Researcher: The target is a tail fiber assembly protein from Photorhabdus, possibly one domain of it: MDRITMNYYLNIVTGAIHGFDDSQIHLIMDDFRKLTPEEEYNHLHPKPSKEQLIKEADFEKHLLLSNANNYITPLQDAIDLNMATDEEKSLLVALKRYRILLNRIDVSLAPDINWPEKPA

The starting binder is a nanobody: DVQLQESGGGSVQAGGSLTLSCTASGLDFKFVNMGWYRQAPGKERELIATILNNGEIFYKDSVQGRFIITRDNTGDNTKSTVTLQMNRLKPEDTAVYYCNTDSLIFKTNTWGQGTRVTVSS

Here is the predicted structure of the unmutated complex.
Amino acid sequence: MDRITMNYYLNIVTGAIHGFDDSQIHLIMDDFRKLTPEEEYNHLHPKPSKEQLIKEADFEKHLLLSNANNYITPLQDAIDLNMATDEEKSLLVALKRYRILLNRIDVSLAPDINWPEKPA
Amino acid sequence: DVQLQESGGGSVQAGGSLTLSCTASGLDFKFVNMGWYRQAPGKERELIATILNNGEIFYKDSVQGRFIITRDNTGDNTKSTVTLQMNRLKPEDTAVYYCNTDSLIFKTNTWGQGTRVTVSS
Repeated sequence: MDRITMNYYLNIVTGAIHGFDDSQIHLIMDDFRKLTPEEEYNHLHPKPSKEQLIKEADFEKHLLLSNANNYITPLQDAIDLNMATDEEKSLLVALKRYRILLNRIDVSLAPDINWPEKPA
Repeated sequence: DVQLQESGGGSVQAGGSLTLSCTASGLDFKFVNMGWYRQAPGKERELIATILNNGEIFYKDSVQGRFIITRDNTGDNTKSTVTLQMNRLKPEDTAVYYCNTDSLIFKTNTWGQGTRVTVSS
């Protein structure tokens, strides 16, 4: 399947951006200006919307919560059976604090979110 | 130390498929998360898929439904192989793809050397 190379132009009257392949060059009108490389990059990679930023923050929150819970469960079992080392006890406390802070994250504030640090 | 061996990158036309593979050793992988990140030209490295030590899978929205992450540990959990099947590839998938291991218990976060994927339109 052959490659199709697109060239992008701004309609300076309407503000719309149009893409033309090599066979469509004759459709480019006088009030079209070729995008700079930076403008073309930005057109092909638009900045995320507020809705998209919130969705991405929600994804991050759920991933971090699931990860924390996966480590908490076996540590809690060790403590419940009086089999935990001192290091394991300290890690469990740190992970539970981390989980509390994560649950308090308000993703509607994306991208201005202060993520808690992972416990060490 | 953790050792990572990546393979599978290359060039493909839009709509095509590639499979990336990564074998990790040097830890007890029962407690290790495996994942794939990518870095497109001029962008920061981003997580695209991860599979946690309990088998739970997370995908970035941009790859959901097109990419499939799978994981296979050896029976003694001394090695883990993570695979990323990439289908219906688009030019915006062009990036260097990195295998990642992450564990809070072992306090490690280890990266592969990266594998280039180029998707031509």

Where does it sit?

Modeller: On a mostly helical surface. Binder CDR2 lies against target F59, L63, S66 and N70, CDR1 meets N67 and Y71, and CDR3 reaches Y71, K118 and A120. Numbering is sequential along each chain, not an antibody scheme. Every structure and outcome here is computed, not measured.

Researcher: Each trial alters the best binder so far, the parent. What does N33->S do in CDR1, where the asparagine hydrogen-bonds to target N67?

Modeller: Predicted affinity is lower. Serine keeps that bond, and although binder L47 leaves target F59, other contacts appear, so the contacts don't explain the decline.

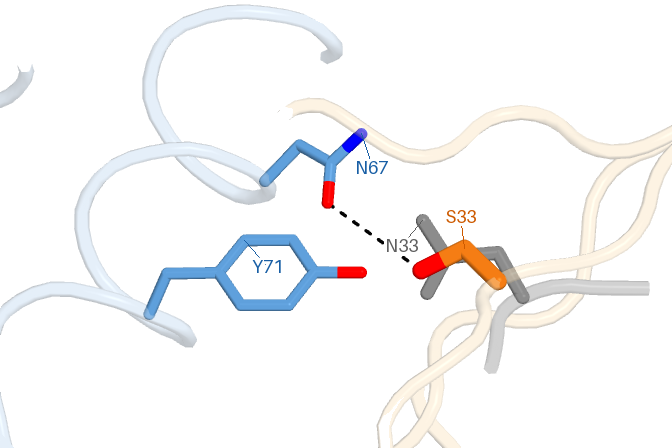
N33->S beside target N67 and Y71, with the old side chain gray, the new orange and target residues blue. The close-ups each come from a single predicted structure, whose polar contacts are dashed; the discussion ignores those that don't recur across predictions.

Researcher: And F31->G/F58->N? F31's backbone hydrogen-bonds to target Y71, while F58 in CDR2 rests on target F59, L63 and S66.

Modeller: The calculation disfavors the pair and finds no reliable pose. Lost aromatic packing or a more flexible CDR1 could be responsible.

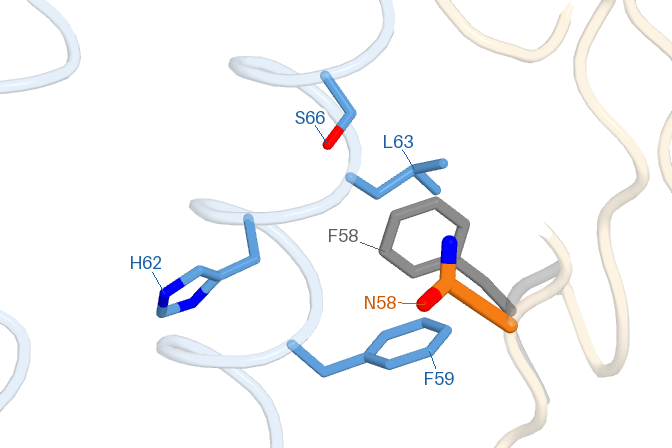
F58->N on the parent's pose, with target F59, H62, L63 and S66.

Researcher: In CDR3, D102 forms a salt bridge with target K118, and L104 contacts target Y71 and K118. What about D102->E/L104->V?

Modeller: Predicted binding is greatly reduced, with no dependable placement. A longer acid may misalign the bridge, or valine may fit poorly.

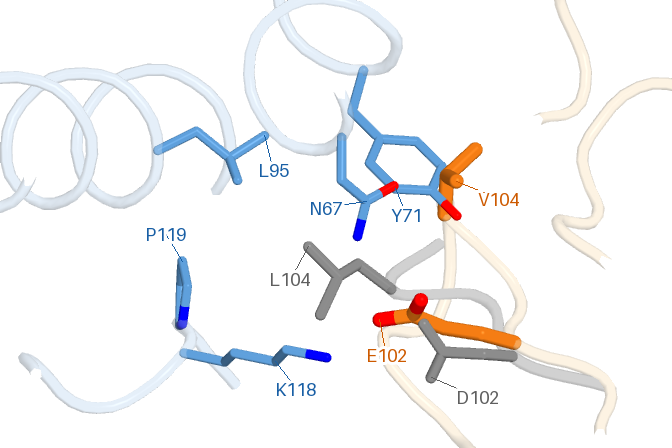
D102->E/L104->V on the parent's pose, with target N67, Y71, L95, K118 and P119.

Researcher: How does N54->T/Y59->V fare in CDR2? N54 packs and hydrogen-bonds with target N70, and binder Y59 grazes target F59.

Modeller: It is expected to help, and becomes the parent. Threonine keeps both interactions with N70, valine remains peripheral, and binder K60 now meets target F59. The fit may be snugger, but neither substitution can be credited alone.

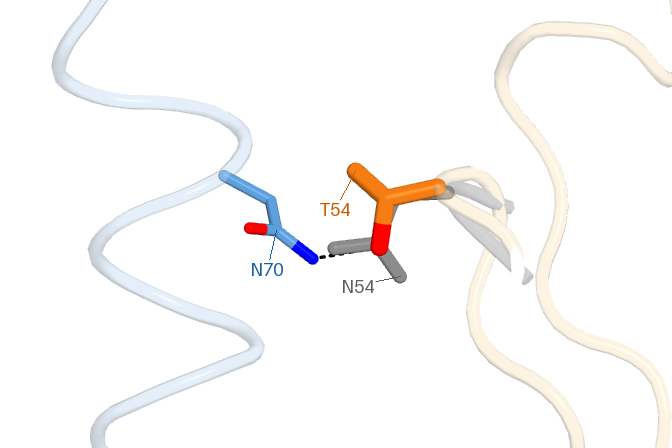
N54->T beside target N70.

Researcher: What about T54->I/S103->D? T54 bonds to target N70, and S103 in CDR3 brushes target Y71.

Modeller: Predicted affinity is much lower, and the pose is uncertain. Isoleucine lacks threonine's hydrogen-bonding hydroxyl, and aspartate puts a charge near an aromatic ring. Either might be costly.

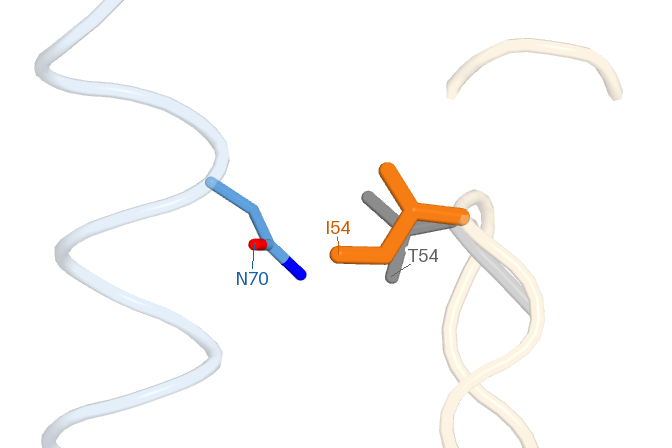
T54->I on the parent's pose, with target N70.

Researcher: In this parent, F58 covers target F59, H62, L63 and S66, and L104 leans on target Y71. What follows from F58->M/L104->Q?

Modeller: A large reduction in predicted binding, without a trustworthy pose. Methionine lacks the flat ring and glutamine is polar, so nonpolar packing may suffer at both sites.

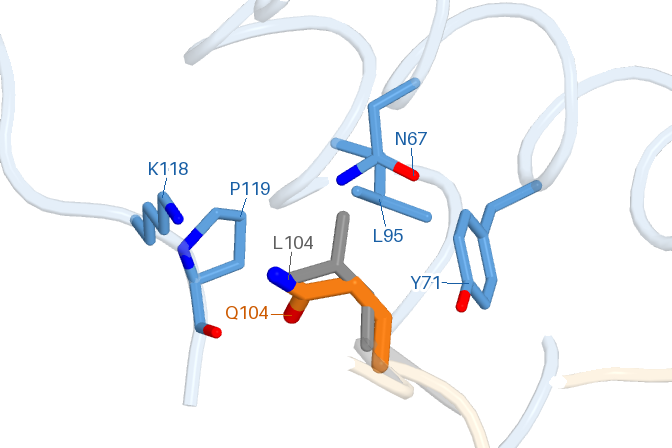
L104->Q with target N67, Y71, L95, K118 and P119.

Researcher: And F58->D/V59->R, changing that same ring and the valine that skims target F59?

Modeller: The pair is strongly disfavored by the calculation, which settles on no clear pose. Charges probably suit this largely nonpolar patch poorly.

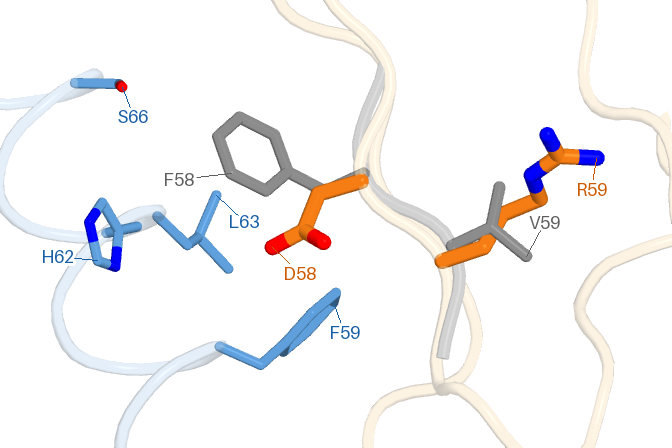
F58->D/V59->R on the parent's pose, with target F59, H62, L63 and S66.

Researcher: What of V59->L/L104->V, at the light contact with target F59 and the packing against target Y71?

Modeller: It is expected to hurt badly. Leucine stays peripheral, valine touches target Y71 and L91, and binder K107 loses target A120. Such modest changes don't account for so large a drop.

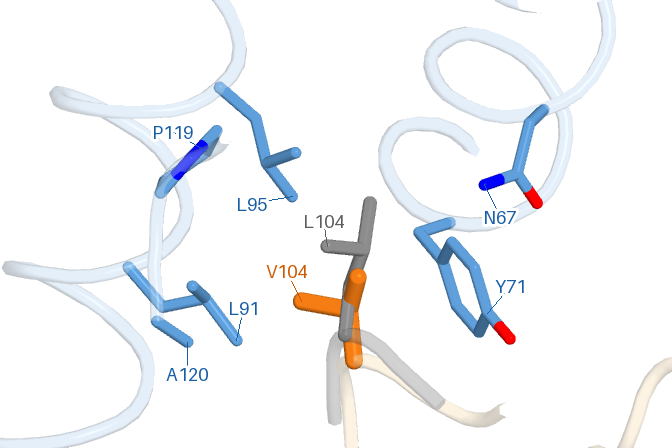
L104->V with target N67, Y71, L91, L95, P119 and A120.

Researcher: F31 bonds to target Y71 through its backbone. What does F31->Y do?

Modeller: Predicted binding is essentially unchanged, so the parent stays. The bond persists, and the added hydroxyl apparently finds no partner.

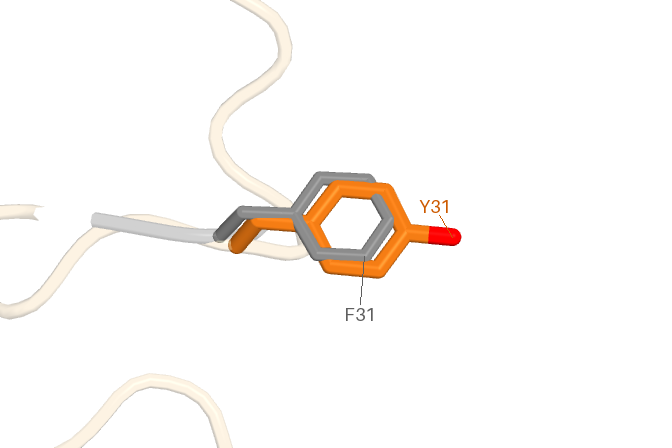
F31->Y, with no target residue close enough to draw.

Researcher: And V32->T/F58->R? V32 in CDR1 only brushes target Y71, while F58 lies on the patch around target L63.

Modeller: Predicted affinity falls sharply, with no credible pose. Arginine plausibly substitutes poorly for a nonpolar ring, though threonine's part isn't isolated.

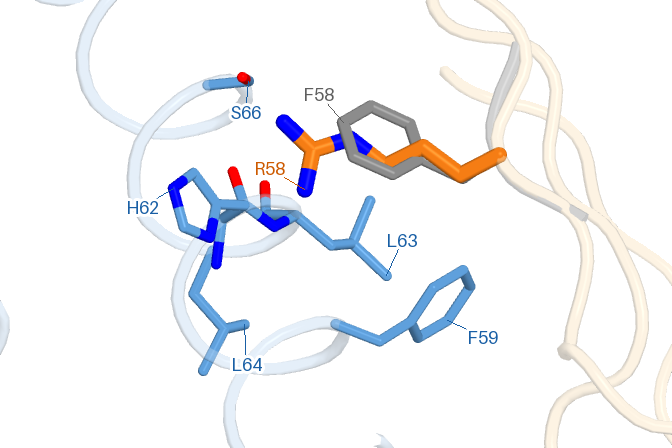
F58->R on the parent's pose, with target F59, H62, L63, L64 and S66.

Researcher: How about T54->P/F58->M, altering the partner of target N70 along with that ring?

Modeller: The calculation strongly disfavors it and cannot place the binder reliably. Proline removes the hydroxyl and constrains the backbone, which may compound the ring's loss.

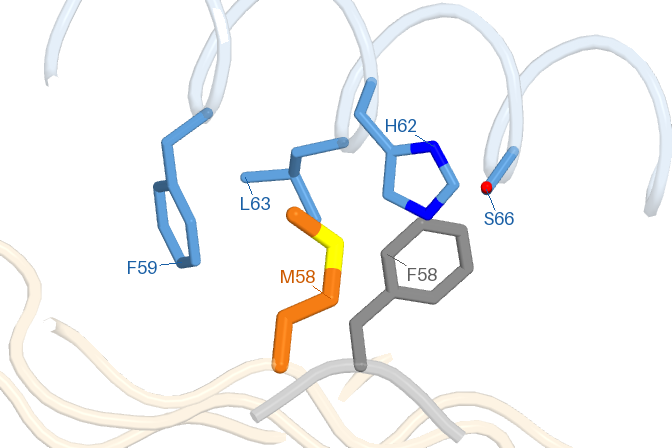
F58->M with target F59, H62, L63 and S66.

Researcher: What does L104->W do, where leucine rests on target Y71?

Modeller: Predicted binding is improved, giving a new parent. Tryptophan contacts target N67, A68, Y71, L91, L95, Y98 and P119, and hydrogen-bonds to P119's backbone. As the pose shifts, binder L52 meets target N67, S103 bonds to target Y71, and K107 leaves target A120. The large ring seems to fill a mostly hydrophobic pocket.

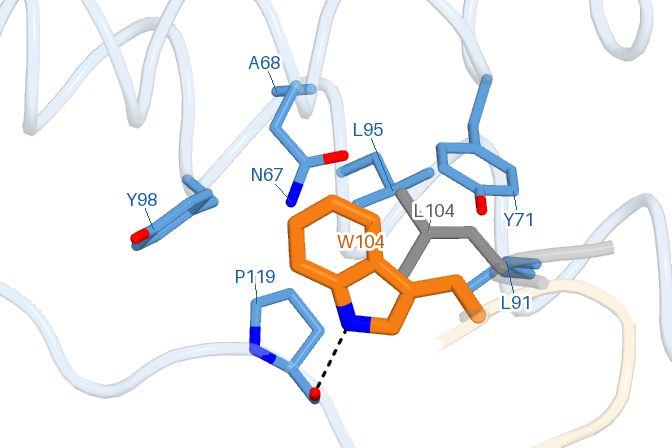
L104->W with target N67, A68, Y71, L91, L95, Y98 and P119.

Researcher: And W104->L/I105->L? W104 occupies that pocket, and I105 lies against target Y71.

Modeller: Predicted affinity is about level, and the parent is kept. L104 touches target N67, Y71, L95 and K118, L105 still meets Y71, and the changes at binder L52, S103 and K107 reverse. L105 may compensate for the smaller pocket residue, though the contacts don't show how.

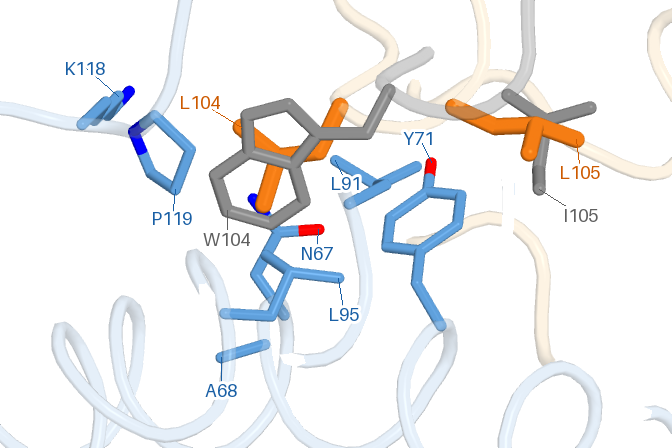
W104->L/I105->L with target N67, A68, Y71, L91, L95, K118 and P119.

Researcher: What about N33->E/W104->R, replacing the partner of target N67 and the pocket tryptophan?

Modeller: It is expected to hurt severely, and no convincing pose emerges. Burying arginine near target L91 and L95 is probably costly, and glutamate may disturb the N67 bond.

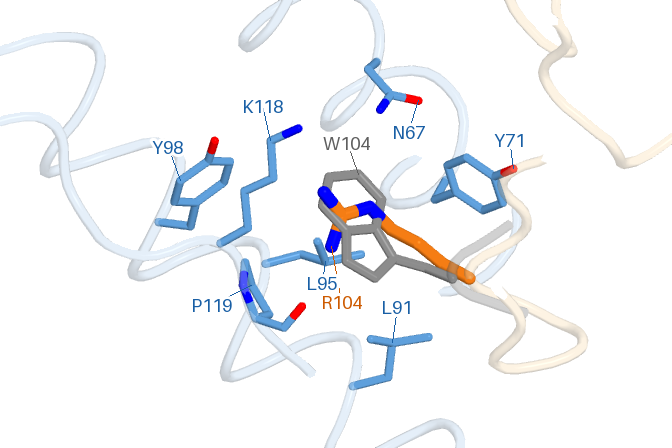
W104->R on the parent's pose, with target N67, Y71, L91, L95, Y98, K118 and P119.

Researcher: How does V32->T/N53->F fare? V32 grazes target Y71, and N53 in CDR2 hydrogen-bonds to target N70 and touches Y71.

Modeller: The calculation favors it, and it becomes the parent. T32 stays marginal, while F53 gives up the bond and packs against N70 and Y71. Binder W104 trades target L91 for K118 and A120 and gains a backbone hydrogen bond with Y71. Binder L52 loses target N67, and S103 its Y71 bond. Aromatic packing may outweigh these losses, but threonine could contribute too.

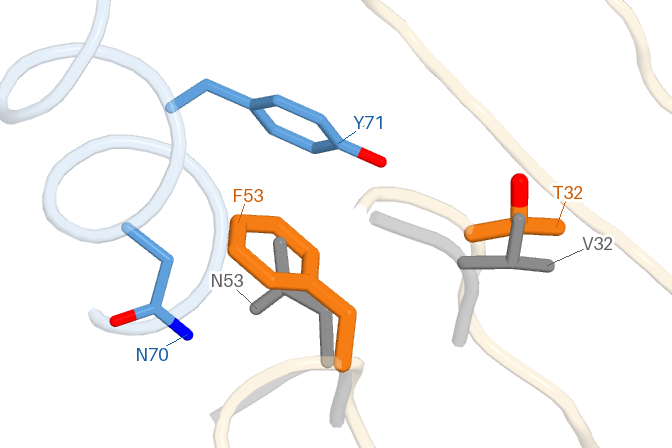
V32->T/N53->F with target N70 and Y71.

Researcher: And F53->T/D102->L? F53 covers target N70 and Y71, and D102 now only skims target N67 and Y71.

Modeller: Predicted binding is much reduced, with the pose unresolved. Threonine offers less packing surface, and leucine might disturb CDR3.

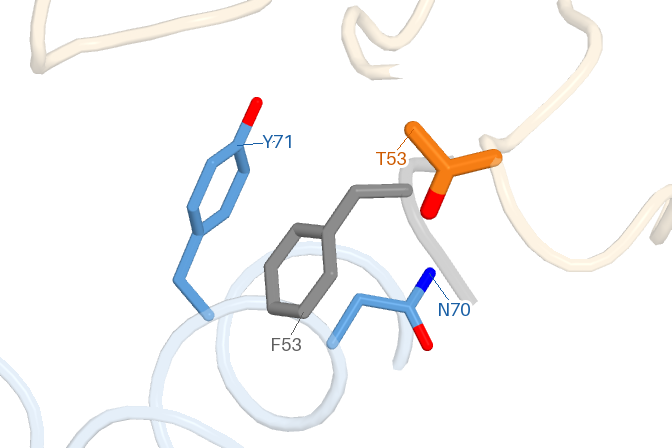
F53->T with target N70 and Y71.

Researcher: Which design comes out best?

Modeller: The one carrying V32->T/N53->F/N54->T/Y59->V/L104->W. It has a confidently modelled interface and much higher predicted affinity than the start.

Its sequence is: DVQLQESGGGSVQAGGSLTLSCTASGLDFKFTNMGWYRQAPGKERELIATILFTGEIFVKDSVQGRFIITRDNTGDNTKSTVTLQMNRLKPEDTAVYYCNTDSWIFKTNTWGQGTRVTVSS

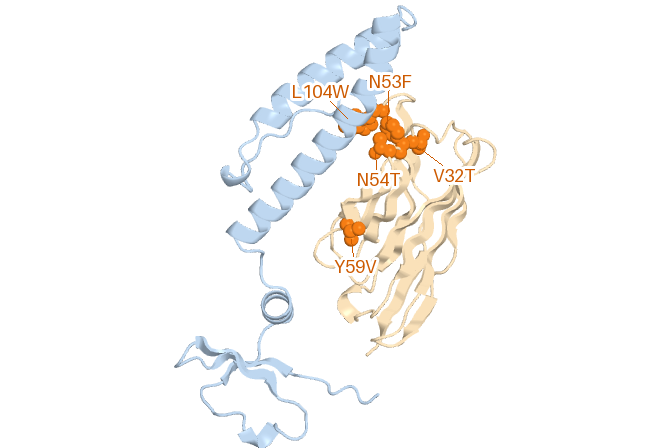
The final complex, target pale blue and binder pale orange, with side chains that differ from the start as orange spheres.

Researcher: What does this target want from a binder?

Modeller: The predictions favor nonpolar packing flanked by hydrogen bonds. At binder 104 they favor tryptophan in the pocket around target Y71, L95, Y98 and P119, although leucine does about as well when 105 is also leucine. They favor phenylalanine at 58 over target F59, H62, L63 and S66, and at 53 against N70 and Y71.

Among the polar contacts, they favor asparagine over serine at binder 33 for target N67, and threonine at 54 for N70. Binder 31 accepts phenylalanine or tyrosine. The framework contributes too, with L47 and K60 on target F59 and a salt bridge from D61 to target K55.

They disfavor replacing binder F58, putting valine, glutamine or arginine at 104, and putting isoleucine or proline at 54. Those warnings all come from paired substitutions, so each residue's share remains uncertain.